Student: The target is an N-6 DNA methylase from Intestinibacter sp., possibly just one domain: MKLSEEVKNKIIEILDSQEFKSNLYEGLTEEKRKELGQFYTPGKLCIQMIEKFDCDSLSNKNILDPTCGSGNLLIACLIAGADSDKLFGNEYDSIAVDLCRKRLNRCCDILNKPHIKDYQIHQGNALGKWCLTDFSEEYLTKFDPQYIDDENYINNKQKQVSLF

The starting binder is a nanobody: QVQLQESGGGLVQAGGSLRLSCAASGNILSLNIMGWYRQAPGKEREFVAGINRGGSANYADSVKGRFTISRDNAKNTVYLQMNSLKPEDTAVYYCAVINIKVGGLIITQIYWGQGTQVTVSS

Here is the predicted structure of the unmutated complex.
């Protein structure tokens, strides 16, 4: 899909802002900040990842990041017009999960959108059983893990990040 | 842009069987899940069963062992064989097709049928 220049500029502005890069990490150890920063997806990469999808809009679509980290790609989707009640993430690191919820909700405030529910950002291992059983949300589909090869997904996502 | 037509609902006595069918047409992606959901009066819509193109199926605990989902990929048709029906299975049953796109994200679009009534009398 093609994002407007206005939307692309807003994604970059919000994700590169002091609030979204540093202030939400307050109270973390230096080691933990460095660890989370290794997986910080730049706004330009988030735009490229979204534009690779062959769809006209992110509205009325369920969107899952199965390795969401602190939520940059989900935040970019929200700015690009995704519905806040249809964004989902999975992350193993409990601190990243908490940051993802807080950062998404702060972005919801900026965009005047409803806050997400805590269950939309799941703490756990990769998609398997979590995707099949742990959501009661009307719009959430159950994923069959055999269509989502965690190894191929992780390798592809890491390759995209490394180009930046 | 996906159209769904359910059939096979009706009235049946407890312990009986029904077979639901749903034909799908339109822009169905190569990566998709077909499934069934149900909604009883005064309750939220709930997952019943889902099946991928390879035939791997998943079931809600309440229907395991009694219901069997299957699909015909050539016809884009999904079936639900419902055996040993109970009054608590009474609901409107909705066919669903979930189109899936995979990349840096997983993006899904769910399409719903209009529903078919299943009534199980005691």
């Amino acid at each position: 899909m093609k994002l407007s220049e206005e939307v692309k500029n807003k994604i970059i502005e919000i994700l590169d802002s002091q609030e979204f890069k540093s202030n939400l990490y307050e109270g973390l150890t230096e080691e933990k900040r460095k660890e989370l920063g290794q997986f910080y997806t730049p706004g330009k990469l988030c735009i490229q990842m979204i534009e690779k999808f062959d769809c006209d809009s992110l509205s009325n679509k369920n969107i899952l990041d199965p390795t969401c980290g602190s939520g940059n790609l989900l935040i970019a989707c929200l700015i690009a017009g995704a519905d806040s009640d249809k964004l989902f993430g999975n992350e193993y690191d409990s601190i990243a999960v908490d940051l993802c919820r807080k950062r998404l909700n702060r972005c919801c405030d900026i965009l005047n959108k409803p806050h997400i529910k805590d269950y939309q950002i799941h703490q756990g291992n990769a998609l398997g059983k979590w995707c099949l059983t742990d959501f009661s949300e009307e719009y959430l589909t159950k994923f069959d893990p055999q269509y989502i090869d965690d190894e191929n997904y992780i390798n592809n996502k890491q390759k995209q990040v490394s180009l930046f | 842009q996906v159209q769904l037509q359910e059939s096979g609902g009706g009235l049946v006595q407890a312990g009986g069987s029904l077979r639901l069918s749903c034909a799908a047409s339109g822009n169905i992606l190569s990566l998709n899940i077909m499934g069934w959901y149900r909604q009883a009066p005064g309750k939220e819509r709930e997952f019943v069963a889902g099946i991928n193109r390879g035939g791997s199926a998943n079931y809600a605990d309440s229907v395991k062992g009694r219901f069997t989902i299957s699909r015909d990929n050539a016809k884009n048709t999904v079936y639900l064989q419902m055996n040993s029906l109970k009054p608590e299975d009474t609901a409107v049953y909705y066919c669903a097709v979930i189109n899936i796109k995979v990349g840096g994200l997983i993006i899904t679009q769910i399409y719903w049928g209009q529903g078919t009534q299943v009534t199980v009398s005691s």

Where do they meet?

Tutor: Mainly at the binder's CDR3 loop, numbering sequentially along each chain. Binder Ile106 and Thr108 form backbone hydrogen bonds with Leu64 and Asn62 in a target strand, while Leu105 and Ile107 lie against target Phe53 and Ile63. All structures and binding outcomes here are computed, not measured. Each design is built on, and compared with, the best so far, called the reference.

Student: Do lysine 101 to asparagine and isoleucine 106 to aspartate together push the binder's affinity up or down?

Tutor: Far down, by prediction. Lys101 touches target Phe53 and hydrogen-bonds to Asp54's backbone, and Ile106 rests against target Leu64 and Pro66. The new design has no reliable pose. A charge at that nonpolar contact may be costly, but either substitution could be responsible.

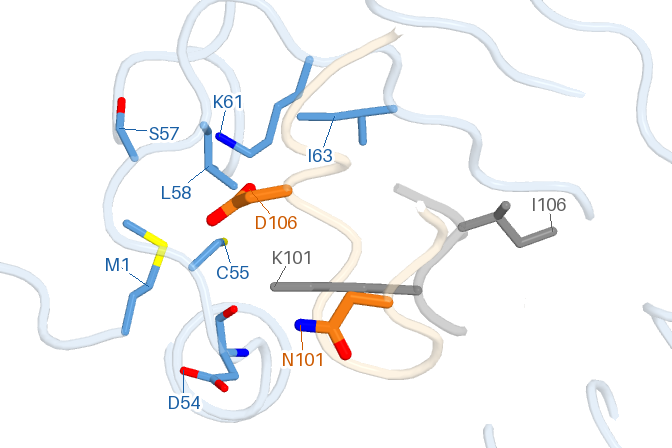
Isoleucine 106 to aspartate and lysine 101 to asparagine, overlaid on the earlier pose near target Asp54, Lys61 and Ile63, with old side chains gray, new ones orange and target residues blue. Here and below, any dashes link polar atoms that lie close in one sampled model; the text goes by what most predictions agree on, which may be fewer bonds.

Student: What happens to binding when the binder carries isoleucine 107 to glutamate?

Tutor: Predicted binding deteriorates sharply. Ile107 nestles against target Phe53, Lys61 and Ile63, whereas glutamate yields no trustworthy pose. Despite the nearby lysine, this spot seems to need hydrocarbon, probably because burying a carboxylate is expensive.

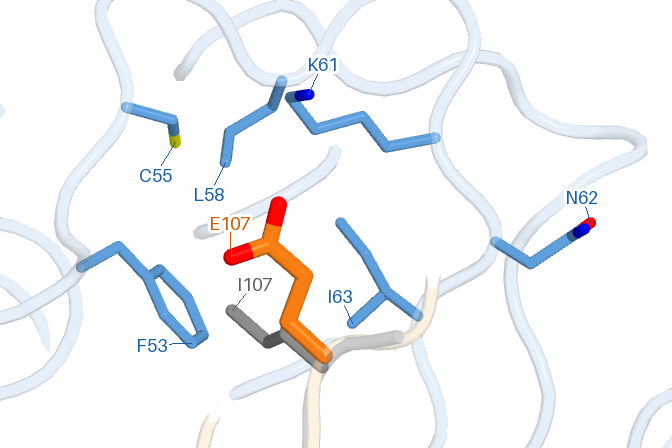
Isoleucine 107 to glutamate, with target Phe53, Lys61 and Ile63.

Student: Would isoleucine 98 to threonine help or hurt?

Tutor: Help, the predictions say, so this becomes the reference. Neither side chain at this CDR3 position holds a steady target contact. The pose shifts, losing binder Gly104's hydrogen bond to target Tyr153 and Ile106's contact with target Pro66. The contacts don't explain the gain.

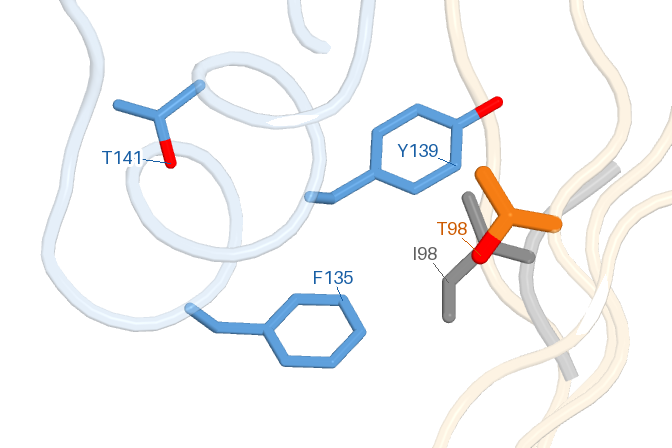
Isoleucine 98 to threonine, with target Phe135, Tyr139 and Thr141.

Student: Do alanine 57 to asparagine and isoleucine 100 to tyrosine reduce affinity?

Tutor: Yes, predicted affinity falls steeply. Position 57, in CDR2, has no lasting contact either way. Tyr100 reaches target Ile148, where isoleucine has no steady partner, and the pose moves. An added contact needn't mean a better fit, though neither substitution can be blamed alone.

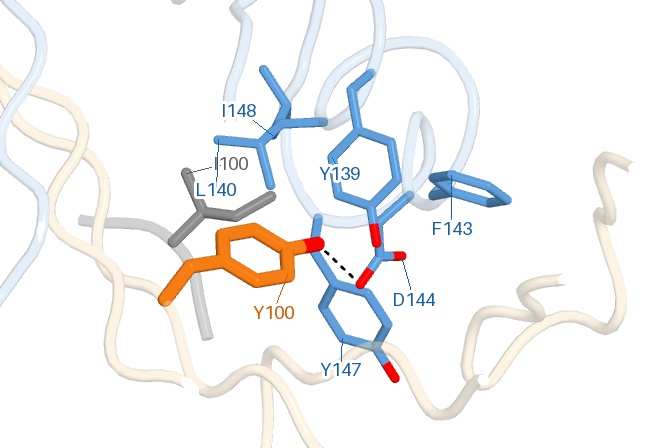
Isoleucine 100 to tyrosine, with target Phe143, Tyr147 and Ile148.

Student: What if we go with glycine 103 to alanine and threonine 108 to valine?

Tutor: Modelled binding gets much weaker. In the reference, Gly103 grazes target Phe53 and Gln160, and Thr108 pairs with Asn62's backbone. Afterwards no dependable pose emerges. Losing glycine's flexibility or threonine's hydroxyl could each matter.

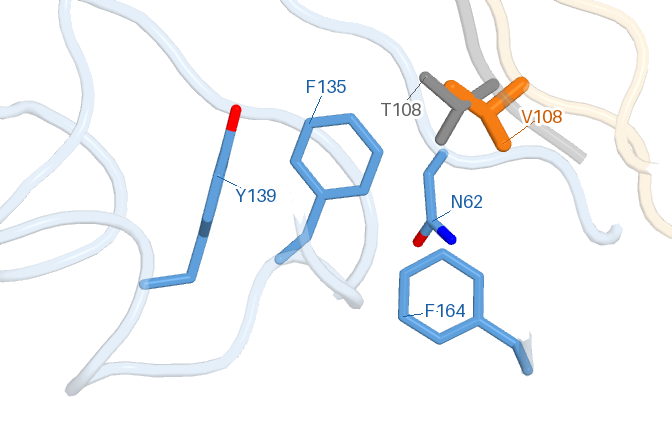
Threonine 108 to valine, with target Asn62, Phe135 and Tyr139.

Student: I'd welcome your opinion on leucine 105 to isoleucine with threonine 108 to valine. Up or down?

Tutor: Down, by a wide predicted margin. Leu105 sits among target Phe53, Ile63, Asp65 and Leu73, and the altered binder finds no convincing pose. Isoleucine branches closer to the backbone and may fit that pocket poorly, but Val108 clouds the explanation.

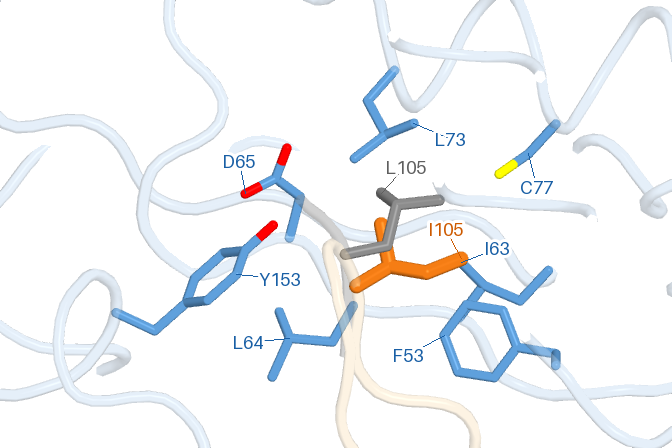
Leucine 105 to isoleucine, with target Phe53, Ile63, Asp65 and Leu73.

Student: What becomes of binding with asparagine 52 to serine?

Tutor: It is expected to stay about level, so the reference stands. Asn52, in CDR2, only brushes target Asp149, and the shorter serine has no steady contact. The pose shifts and binder Gln109 stops resting against target Lys61, apparently at little cost.

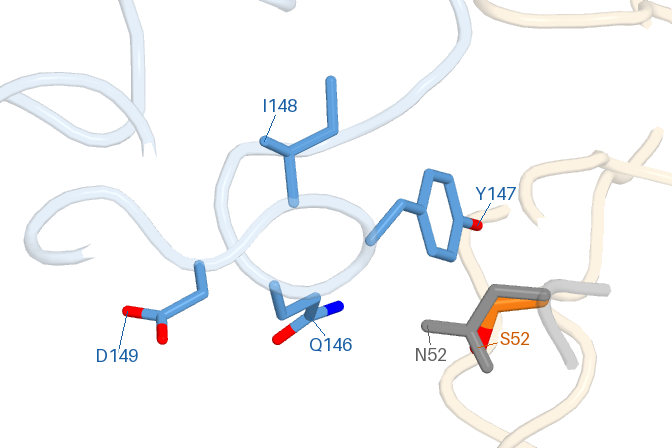
Asparagine 52 to serine, with target Tyr147, Ile148 and Asp149.

Student: Would isoleucine 33 to valine plus glycine 103 to leucine help or hurt?

Tutor: Hurt, according to the prediction. In a shifted pose, Val33 in CDR1 gains a contact with target Tyr147, and Leu103 leans on target Lys52 and Phe53, where glycine makes only glancing contact. Both designs replacing Gly103 fare worse, hinting that its flexibility matters, although neither changes it alone.

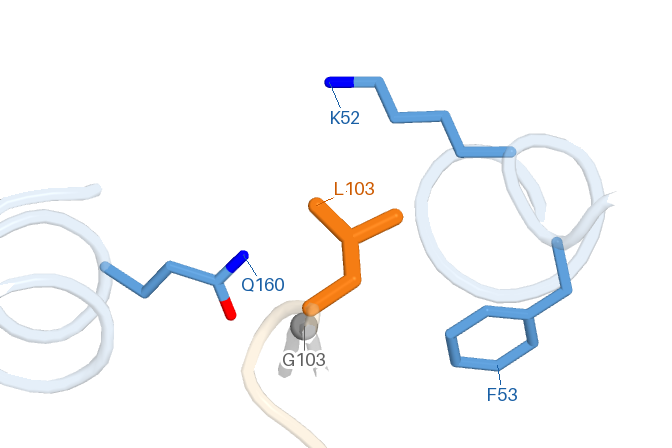
Glycine 103 to leucine, with target Lys52, Phe53 and Gln160.

Student: Do asparagine 58 to lysine and threonine 108 to valine lower affinity?

Tutor: Yes, computed affinity decreases. The pose moves, and Lys58 in CDR2 meets target Gln146 and Tyr147, where asparagine has no steady partner. Val108 keeps the backbone bond to target Asn62 and adds contact with Phe143. Valine can therefore preserve the strand pairing, and these contacts leave the decline unexplained.

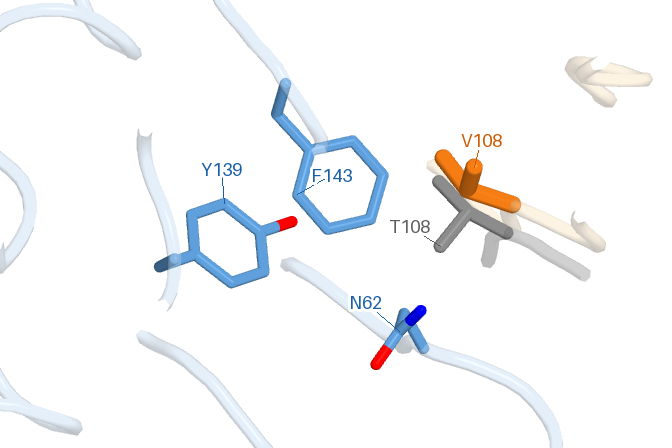
Threonine 108 to valine, with target Asn62, Tyr139 and Phe143.

Student: And if we go with glycine 54 to isoleucine and leucine 105 to tryptophan?

Tutor: Predicted binding weakens greatly, with no credible pose. Gly54, in CDR2, has no steady contact to lose, whereas Leu105 occupies the pocket by target Phe53 and Leu73. Tryptophan is plausibly too bulky there, though Ile54 might also strain its own loop.

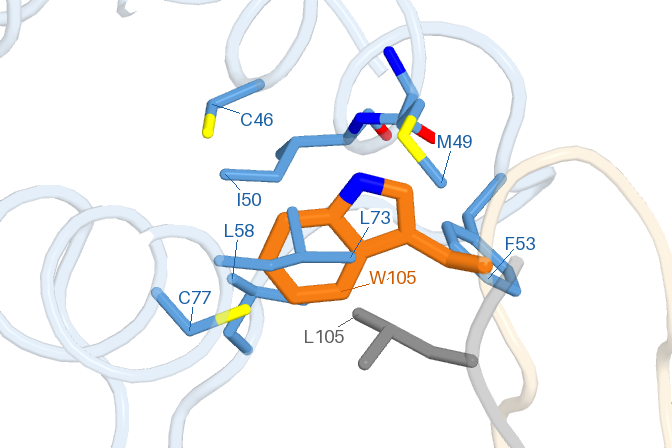
Leucine 105 to tryptophan, overlaid on the earlier pose, with target Met49, Phe53, Leu73 and Cys77.

Student: Does leucine 105 to phenylalanine push affinity up or down?

Tutor: Down, and the predicted drop is large. Phenylalanine keeps leucine's target partners, Phe53, Ile63, Asp65 and Leu73, and also reaches Cys77, but the pose shifts. This substitution comes alone, so it suggests that the pocket selects for shape as well as hydrophobicity.

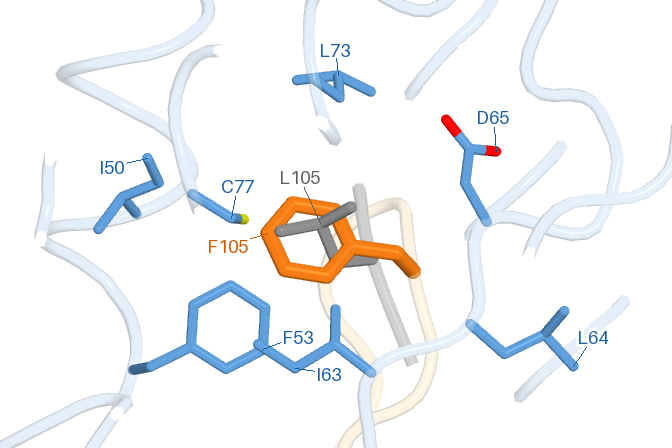
Leucine 105 to phenylalanine, with target Phe53, Ile63, Leu73 and Cys77.

Student: What happens when the binder carries lysine 101 to tyrosine and glycine 104 to arginine?

Tutor: Predicted binding improves, and both enter the reference. With a shift in pose, Tyr101 spreads over target Phe53, Asp54 and Cys55, where lysine rests only on Phe53. Gly104 merely skims the target, but Arg104 forms a salt bridge with target Asp65, hydrogen-bonds to Thr67's side chain and backbone, and lies against Leu73. Arginine's length and charged tip seem well suited here, though the pair shares the credit.

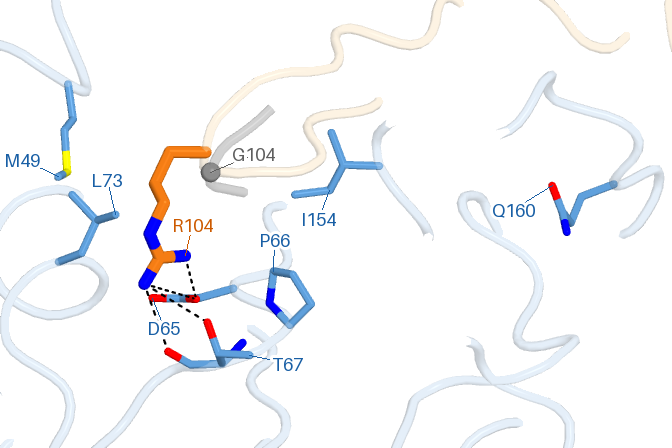
Glycine 104 to arginine, with target Asp65, Thr67 and Leu73.

Student: Would leucine 29 to threonine with isoleucine 110 to threonine help or hurt?

Tutor: Help, by prediction, and both are carried forward. Position 29, in CDR1, has no steady contact either way. Thr110 just grazes target Tyr139, where isoleucine has no regular partner. The pose adjusts and binder Thr108 gains contact with target Phe135, so the benefit may be indirect.

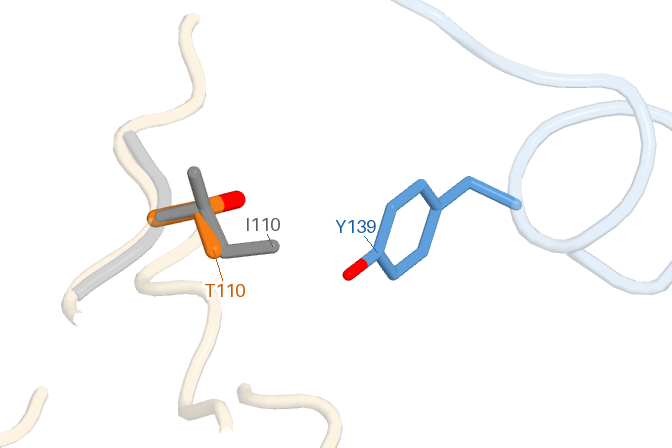
Isoleucine 110 to threonine beside target Tyr139, with the old binder overlaid on the new pose.

Student: Do isoleucine 100 to valine and leucine 105 to threonine reduce affinity?

Tutor: Yes, modelled affinity drops heavily. Ile100 now rests on target Phe143, a contact valine loses. Thr105 stays by target Phe53, Asp65 and Leu73 but trades Ile63 for Leu64. As the pose shifts, binder Ile33 meets target Leu140 and Tyr101 leaves Phe53. Small, polar threonine probably fills the pocket poorly, though Val100 may contribute.

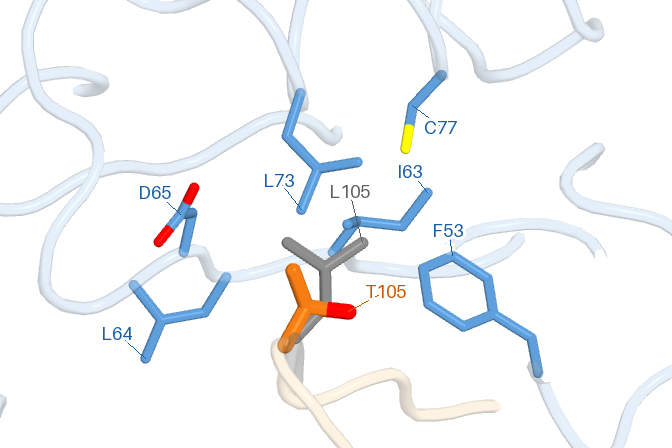
Leucine 105 to threonine, with target Phe53, Ile63, Leu64 and Leu73.

Student: What if we go with tyrosine 101 to asparagine and threonine 110 to valine?

Tutor: Binding is predicted to weaken. Asn101 loses the ring's contacts with target Phe53, Asp54 and Cys55, and Val110 loses the light touch on Tyr139. In the shifted pose, binder Arg104 also gives up contact with target Met49 and a hydrogen bond to Thr67. Tyrosine may help steady the loop, but its effect isn't isolated.

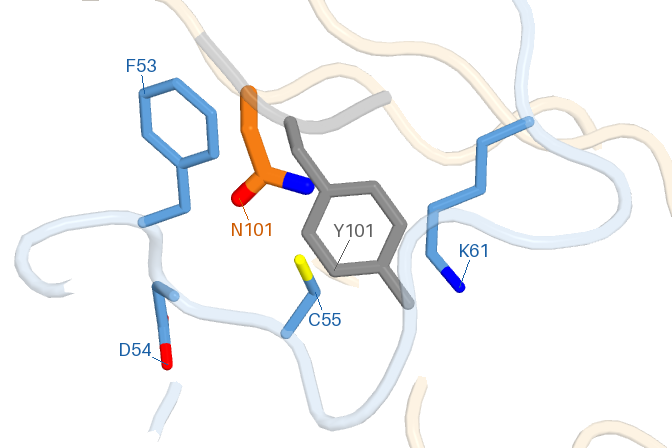
Tyrosine 101 to asparagine, with target Phe53, Asp54 and Cys55.

Student: Do threonine 98 to tryptophan and arginine 104 to histidine move affinity up or down?

Tutor: Down, in the predictions. Trp98 loses threonine's faint contact with target Tyr139. His104 retains only target Met49, giving up the Asp65 salt bridge, the Thr67 bonds and Leu73, while the pose shifts and binder Ile106 gains target Phe135. Shorter and mostly uncharged, histidine probably can't do arginine's job, although Trp98 may share responsibility.

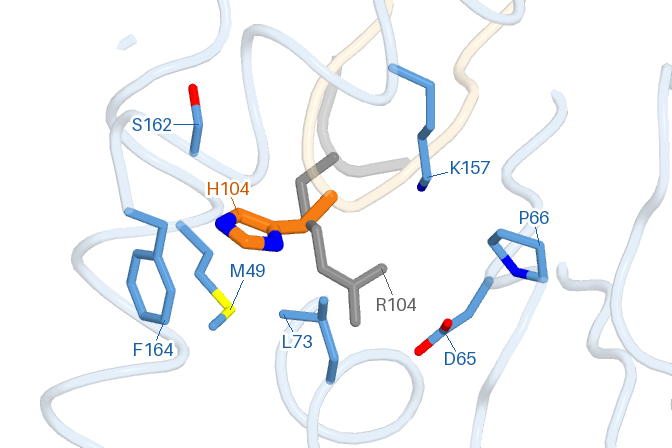
Arginine 104 to histidine, with target Met49, Asp65 and Leu73.

Student: Which design is best overall?

Tutor: The reference carrying Thr29, Thr98, Tyr101, Arg104 and Thr110. Its predicted binding is far better than the starting binder's, and its modelled interface is confident: QVQLQESGGGLVQAGGSLRLSCAASGNITSLNIMGWYRQAPGKEREFVAGINRGGSANYADSVKGRFTISRDNAKNTVYLQMNSLKPEDTAVYYCAVTNIYVGRLIITQTYWGQGTQVTVSS

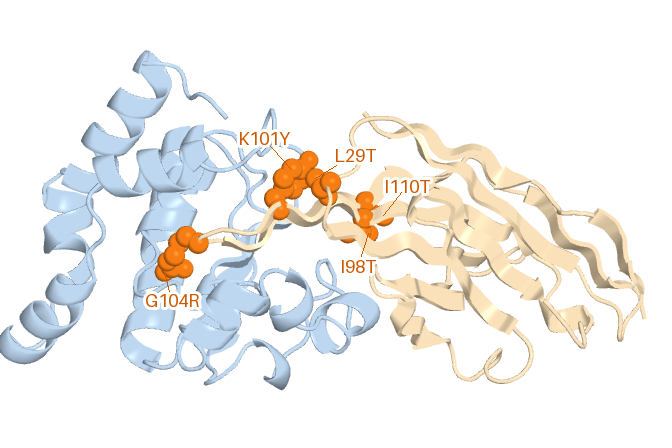
The whole final complex, with the target pale blue, the binder pale orange and side chains that differ from the start as orange spheres.

Student: So what does this target want from a binder?

Tutor: The predictions favor a CDR3 that pairs with the target strand, through the backbones of binder Ile106 and Thr108, and sets well-fitting hydrophobic side chains beside it. That means leucine at 105, among target Phe53, Ile63 and Leu73, and isoleucine at 107, against Phe53, Lys61 and Ile63. Alongside these, they favor a long, positive arginine at 104 for target Asp65 and Thr67, together with aromatic tyrosine at 101 over Phe53 to Cys55. Binder Ile100 on target Phe143, and CDR1 and CDR2 contacts around target Tyr139 and Tyr147, complete the surface. Threonine is favored at 98, and jointly at 29 and 110, for reasons the contacts leave unclear.

The predictions argue against a negative charge at 107, and possibly 106, and against larger, smaller or differently branched residues at 105. More tentatively, they discourage replacing Gly103 or Thr108, or shortening the side chains at 101 and 104. Extra contacts alone are a poor guide, since several designs gain them while losing predicted affinity.